Designing a minibinder against a bacterial RidA family protein

The target is a bacterial RidA family protein with this sequence: MSKQQIIAKNGPKPGGAYSPGLRVGDFIFVSGQTPTDPATGKIVGETIEEQTTQTIENLKAILEAGGATLADVVKVSAHLTDLSLFQRYNQVYATYFPDPKPTRTTVGSQLLGFMVEIDAIAYVGKE

The starting binder is: QSIEEEIEETIHMIAFAFKQLARTLNELAEELKSGDPNERRARDLIQQIENVMKRIASLFAELRELIKKLQ

Structure prediction before any mutation:
């Protein structure tokens, strides 16, 4: 299987030695998204709610450029700088993912000037 | 954290949820305006809108309880 790069026209751009998204067969892999405004390159918001929203909107933009939606996500990895923020992050997260929810791991991590980073795997195969 | 600070935070979260709602409604409108709308994407956007509306209602309930504590 070949790898097909996914870049959203009005979404996050490749910022280095990685692809924003890759399609491989029936799977789409989305690189860790940050709460960066794709138009300005700046971090959006000072709260975990603001940053989670922008981060998931960035995931969504890449998925949509690959022909998928958040409903196709089967795995989420989330990184928070402070796990005490989990409940507030989760309240926003829960508005985005329809049932059945993706599998998920959330961990504490050092991050580069923002509070949340999220990656995802989507399955787009027909059953 | 004071009651006044909790109220201010809750109001900001409500305002943010309304911005999320407006964004998602615009996405739905764009999908339905396209020449070949994707029914599954439209259904998923409607579900997201409903989830945001539930969160807004929950935040207003929280705000109401916080306001009682000003007494």
């Amino acid at each position: 299987m070949s790898k097909q790069q996914i870049i959203a026209k009005n979404g996050p751009k490749p910022g280095g030695a990685y692809s924003p998204g890759l399609r491989v067969g029936d799977f789409i892999f989305v690189s860790g998204q940050t709460p960066t405004d794709p138009a300005t390159g700046k971090i959006v918001g000072e709260t975990i709610e603001e940053q989670t929203t922008q981060t998931i909107e960035n995931l969504k933009a890449i998925l949509e450029a690959g022909g998928a939606t958040l409903a196709d996500v089967v795995k989420v990895s989330a990184h928070l700088t402070d796990l005490s923020l989990f409940q507030r992050y989760n309240q926003v997260y829960a508005t985005y993912f329809p049932d059945p929810k993706p599998t998920r791991t959330t961990v504490g991590s050092q991050l580069l000037g923002f509070m949340v980073e999220i990656d995802a795997i989507a399955y787009v195969g027909k059953e | 954290q004071s009651i006044e600070e909790e109220i201010e935070e809750t109001i900001h979260m409500i305002a943010f949820a309304f911005k999320q709602l407006a964004r998602t409604l615009n996405e739905l409108a764009e999908e339905l305006k396209s020449g070949d709308p994707n029914e599954r994407r439209a259904r998923d956007l409607i579900q997201q809108i409903e989830n945001v509306m539930k969160r807004i209602a929950s935040l207003f309930a929280e705000l109401r309880e916080l306001i009682k504590k000003l007494q």

All structures and binding outcomes here are computed predictions, and none has been checked by experiment.

1. Problem: The starting binder cannot be placed reliably on the target, so R55, in its second helix, has no known partners. What does R55L do? Solution: Predicted affinity is higher, and this becomes the best design so far. L55 lies against Q91 and T95 on a target helix, which probably accommodates a compact, uncharged side chain more easily than a long, charged one.

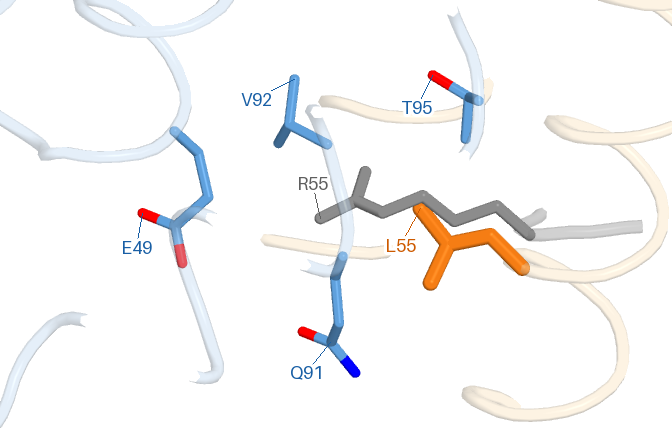
R55L is shown with the old side chain in gray, the new one in orange, and target Q91, V92 and T95 in blue. Dashes in these pictures mark polar contacts in a single prediction; only those that persist from model to model count as bonds in the text.

2. Problem: A turn earlier in the binder, N51 rests against target T95. How does N51T fare? Solution: The replacement is computed to be unfavorable and is dropped. T51 only grazes target A94, F97 and P98. Binder F16 loses target E50, while binder Q20 moves from target T53 to a hydrogen bond with T95. Threonine branches near the backbone, which may fit poorly here and shift the binder.

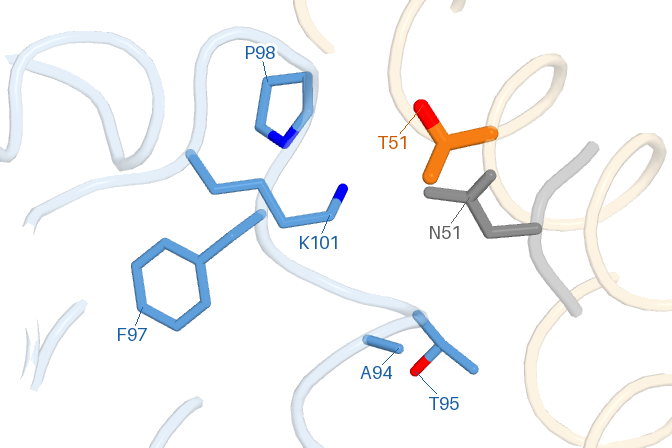
N51T appears with target A94, T95, F97 and P98.

3. Problem: Q47, in the binder's second helix, leans on P98 in a target loop. Does adding a negative charge with Q47E matter? Solution: Predicted affinity is about the same, so Q47 stays. E47 keeps the proline contact, suggesting that the shape of the side chain counts for more than its charge.

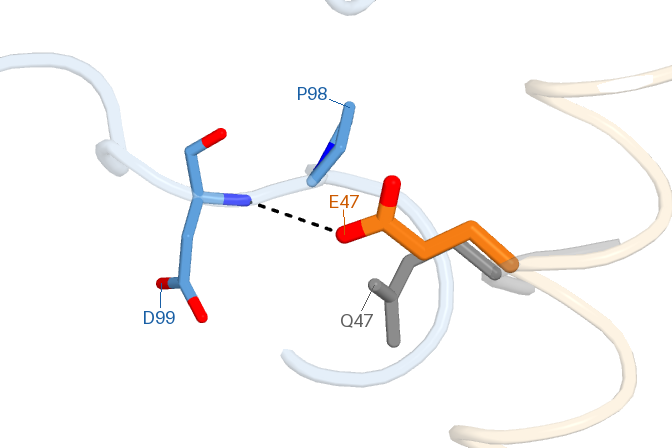
Q47E is drawn beside target P98 and D99.

4. Problem: Q20, in the binder's first helix, touches target T53, and Q48, in its second, touches target Y96. What follows from Q20L with Q48N? Solution: The pair is computed to be neutral, and neither is kept. L20 meets target T95 and Y96, while the shorter N48 still reaches Y96. The replacements could each be harmless, or their effects could cancel.

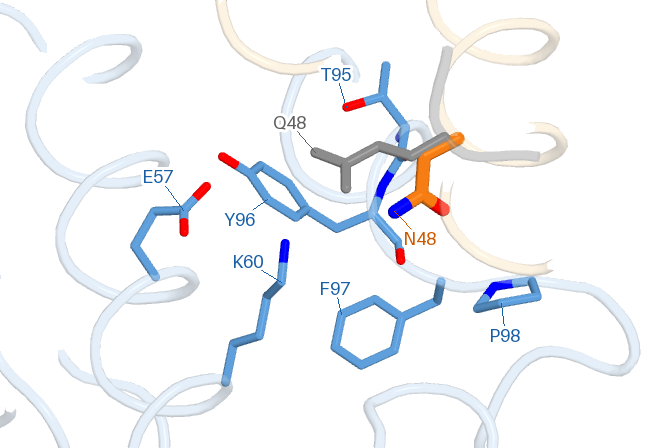
Q48N is shown near target K60, T95 and Y96.

5. Problem: R40, early in the binder's second helix, forms a salt bridge with target D72. How does R40K compare? Solution: There is little change in predicted affinity, and R40 remains. Lysine preserves the bridge and also touches target T69, so either positive side chain seems able to serve.

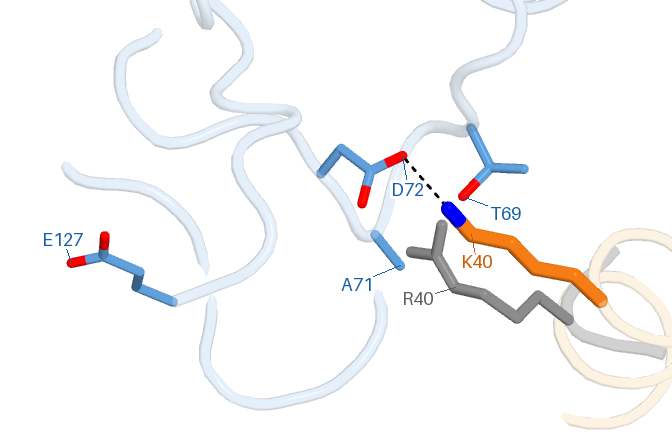
R40K appears with target T69, A71 and D72.

6. Problem: Binder L55 sits against target Q91 and T95. What happens when L55N makes it polar? Solution: Predicted affinity holds roughly level, and leucine is retained. N55 touches target Q91 and hydrogen bonds to it. Binder Q20 leaves target T53 to hydrogen bond with T95, and binder R23 gains a hydrogen bond to target Y96. These polar contacts may offset the loss of leucine's nonpolar surface.

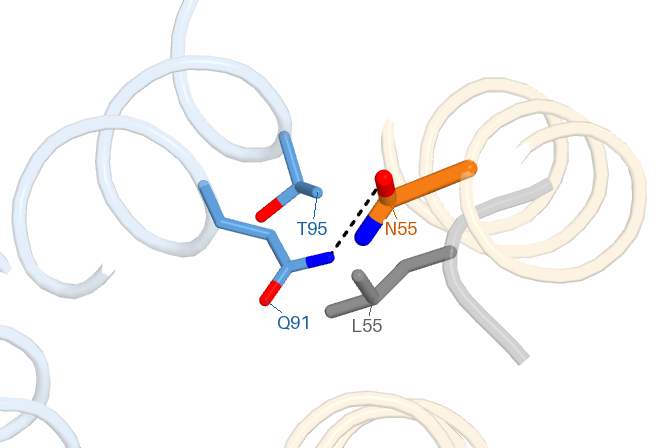
L55N is drawn with target Q91 and T95.

7. Problem: In the binder's second helix, R41 lies against target E64 and forms a salt bridge with it, but is also near the positive target K60, which binder L45 brushes. What do R41N and L45E do together? Solution: They are computed to be neutral and are set aside. N41 only skims target E64 and T69, and E45 makes no salt bridge with target K60. Removing an attraction and a repulsion together may leave the balance intact.

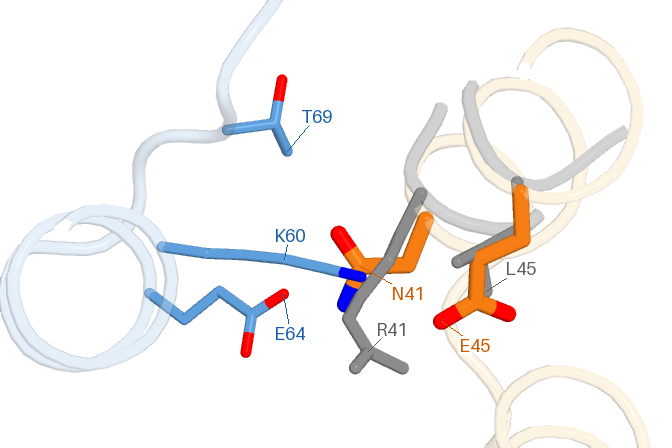
R41N and L45E are shown with target K60, E64 and T69.

8. Problem: H12, in the binder's first helix, has no lasting contact with the target. Does H12Y make a difference? Solution: This design has higher predicted affinity, and Y12 joins L55 in the best design so far. The tyrosine hydrogen bonds to T47 in a target loop and rests against both T47 and target E49. Its longer reach probably lets it offer a ring and a hydroxyl group to a patch that histidine leaves unused.

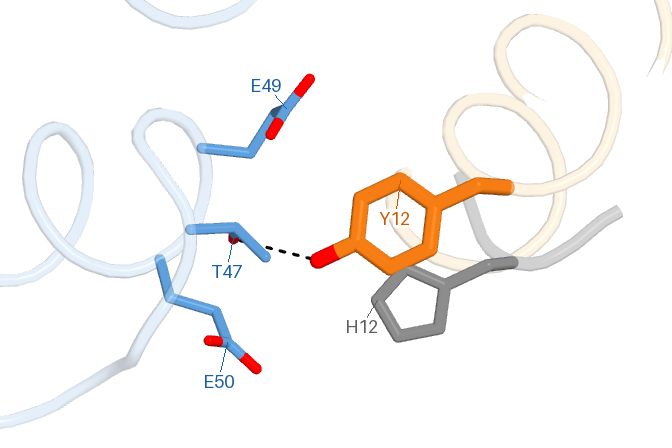
H12Y appears beside target T47, E49 and E50.

9. Problem: In the best design so far, binder Q20 hydrogen bonds to target T95. What does Q20L do alone? Solution: It is computed to be favorable and is carried forward. L20 makes only light contact with target T53, T95 and Y96. Binder Q48 gains contact with target T95, but binder L55 loses it, binder N51 loses a hydrogen bond to its backbone, and binder Q47 leaves target P98. These contacts do not explain the gain. Leucine's preference for helices may help, and the difference from design 4 could reflect either Q48N there or Y12 here.

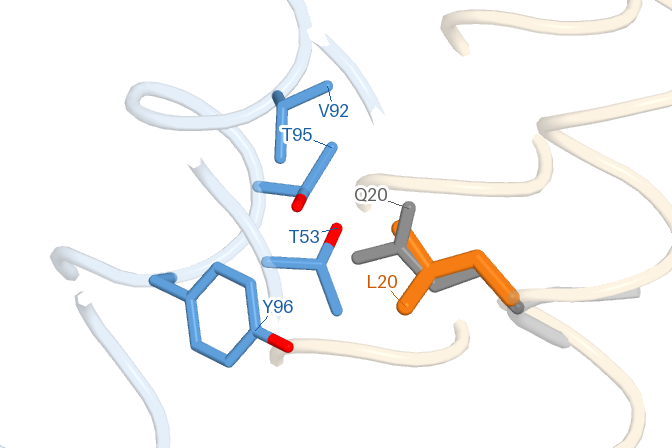
Q20L is drawn among target T53, V92, T95 and Y96.

10. Problem: D44, in the binder's second helix, hydrogen bonds to T69 in a target loop. What comes of reversing its charge with D44K? Solution: Predicted affinity is lower, so D44 stays. K44 touches target A71 instead, and binder R40 also loses contact with target T69. A long, positive side chain may sit poorly beside the binder's R40 and R41 while giving little in return for the hydrogen bond.

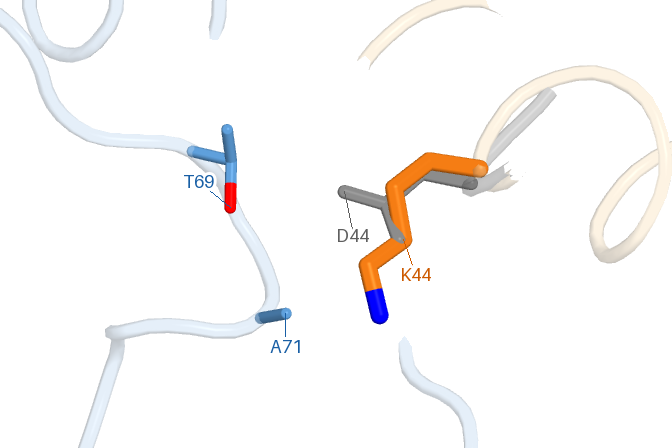
D44K is shown with target T69 and A71.

11. Problem: N26, in the binder's first helix, has no regular target partner, while V52, in its second, touches target T95. What is the effect of N26K with V52I? Solution: Predicted affinity hardly moves, and the pair is not adopted. K26 finds no partner either, and I52 keeps the same one. Binder Q47 regains target P98 as binder R40 loses target T69, perhaps an even exchange.

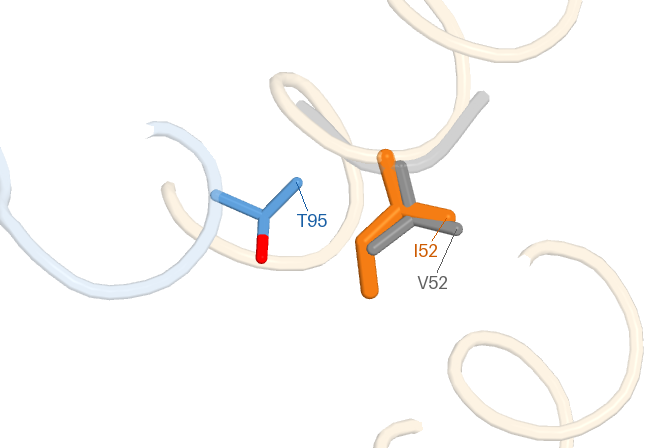
V52I appears next to target T95.

12. Problem: Binder N51 touches target T95. What if N51Q lengthens the side chain by one carbon? Solution: The replacement is computed to be neutral, leaving N51 in place. Q51 still meets target T95, although binder D44 loses its hydrogen bond to target T69. Both amides hold a contact that threonine gives up in design 2, which may be why they fare alike.

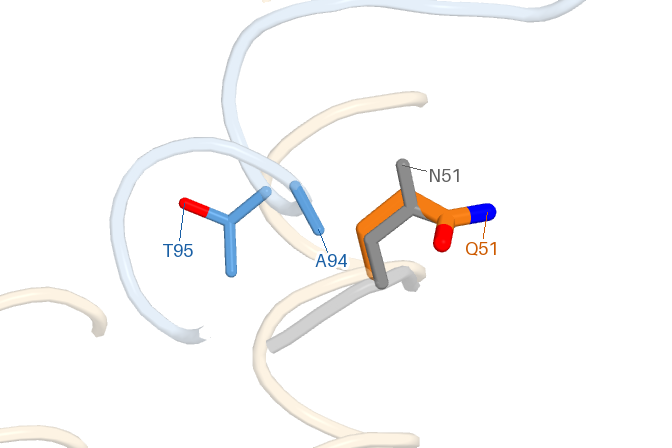
N51Q is drawn with target A94 and T95.

13. Problem: Binder V52 rests on target T95, and L59, further along the binder's second helix, just reaches target Q91. How does V52I fare with L59S? Solution: Predicted affinity is higher, and both enter the best design so far. I52 stays on target T95, S59 has no consistent target contact, and binder E9 gains a salt bridge to target R88. A small shift of the binder may allow that bridge. Design 11 suggests that V52I is not sufficient, but neither replacement is tested alone.

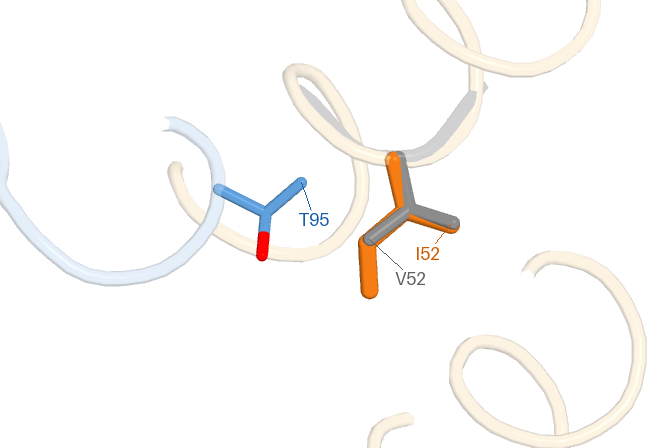
V52I is shown against target T95.

14. Problem: E27, in the binder's first helix, forms a salt bridge with target K60 while lying near the negative target E57. Binder Q48 contacts target Y96. What do the more hydrophobic E27W and Q48M bring? Solution: The combination is computed to be unfavorable and is discarded. W27 lies against target E57, M48 keeps target Y96, and binder L20 also gains contact with that tyrosine. The lost salt bridge is a plausible cause, though a cost from methionine cannot be excluded.

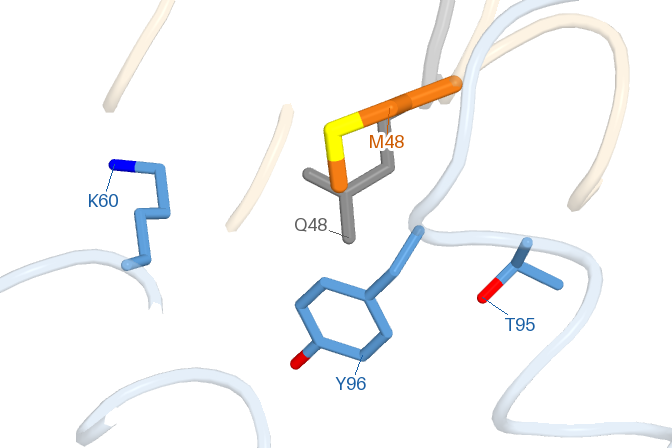
Q48M appears with target K60, T95 and Y96.

15. Problem: R23, in the binder's first helix, lies along target E57, and binder L55 covers target Q91 and T95. Where do R23K and L55S lead? Solution: They give lower predicted affinity, and neither is kept. K23 forms a salt bridge with target E57, binder S59 hydrogen bonds to target Q91, and binder L20 meets target Y96, yet S55 scarcely reaches leucine's partners. Since asparagine is tolerated at 55, serine's small size is a likelier problem than its polarity, although R23K may share the blame.

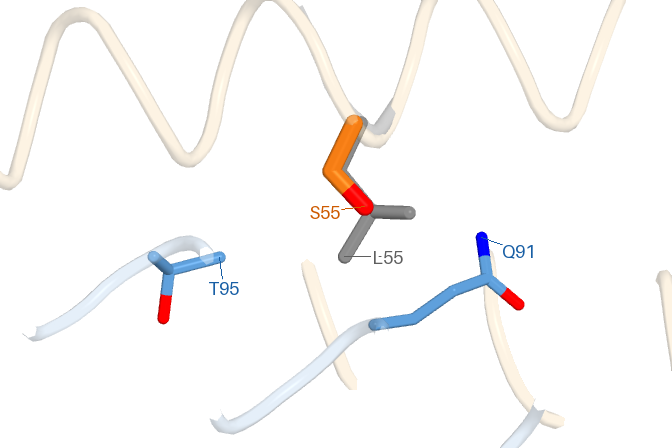
L55S is drawn beside target Q91 and T95.

16. Problem: Binder Q47 touches target P98, and binder I52 touches target T95. What happens when Q47N and I52V trim a carbon from each? Solution: Predicted affinity is essentially unchanged, so Q47 and I52 remain. N47 has only a glancing contact with the proline, while V52 holds on to the threonine. Neither position appears very sensitive to this much shortening.

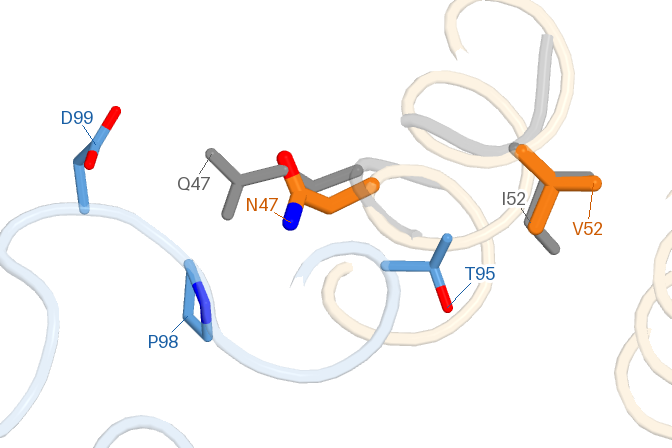
I52V and Q47N are shown with target T95, P98 and D99.

17. Problem: E50, in the binder's second helix, makes no sustained contact with the target. Does removing its charge with E50Q have an effect? Solution: It is computed to be neutral, and the glutamate stays. Q50 likewise has no target partner, which probably explains the indifference.

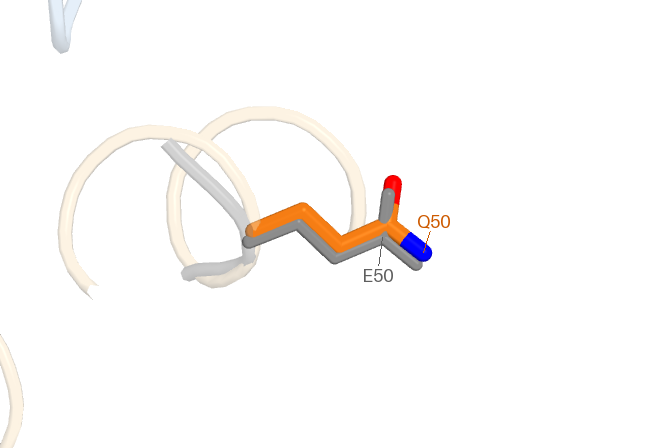
E50Q is shown on the binder, with no target residue close enough to draw.

18. Problem: K33, in the binder's first helix, has no stable target contact, and binder D44 hydrogen bonds to target T69. What results from K33N with D44V? Solution: The pair is computed to be favorable, and both are kept. N33 remains unengaged, while V44 fits against target T69 and P98. The aspartate's hydrogen bond is gone, as is one from binder R40 to target T69. Compact nonpolar contact across the two target loops is the likelier source of the gain, and is something lysine does not provide in design 10, but no design separates it from K33N.

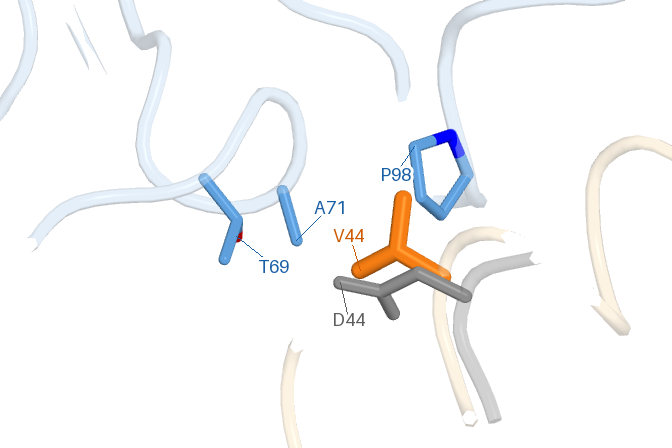
D44V appears with target T69, A71 and P98.

Design 18 is the best overall, with far higher predicted affinity than the start and a confidently modelled interface. It carries H12Y, Q20L, K33N, D44V, V52I, R55L and L59S, and its sequence is: QSIEEEIEETIYMIAFAFKLLARTLNELAEELNSGDPNERRARVLIQQIENIMKLIASSFAELRELIKKLQ

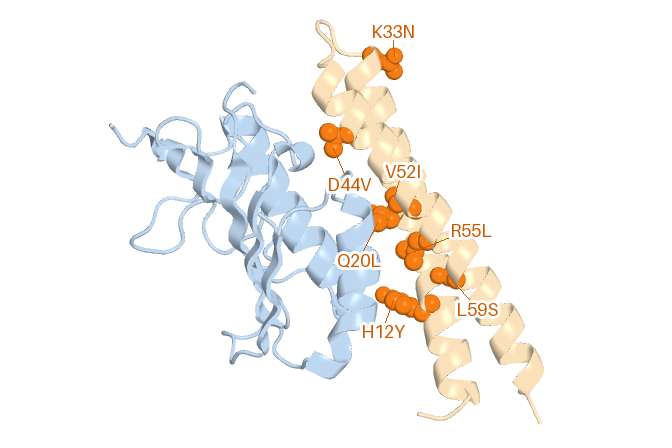
The whole final complex shows the target in pale blue, the binder in pale orange, and the side chains that differ from the start as orange spheres.

What does this target want from a binder? On the binder's first helix, the predictions favor tyrosine at 12, reaching target T47 and E49, and leucine at 20, beside target Y96. Between them, binder M13 meets target E49 and Q91, and binder F16 meets target E49, E50 and V92, although neither position is varied.

On the second helix, the predictions favor uncharged side chains that cover the target from Q91 to P98. Leucine or asparagine serves at binder position 55, an amide at 51, and isoleucine or valine at 52. Binder Q48 lies on target Y96, position 47 tolerates several polar residues including glutamate, and valine appears to suit 44. Around this patch, binder R23, E27, R40 and R41 pair with the opposite charges of target E57, K60, D72 and E64, respectively, though the last bridge can be lost without evident cost when L45E accompanies it.

The predictions argue against arginine at binder position 55, threonine at 51 and lysine at 44. With less certainty, since they come from paired replacements, they also discourage shrinking 55 to serine and trading the salt bridge at 27 for a bulky ring.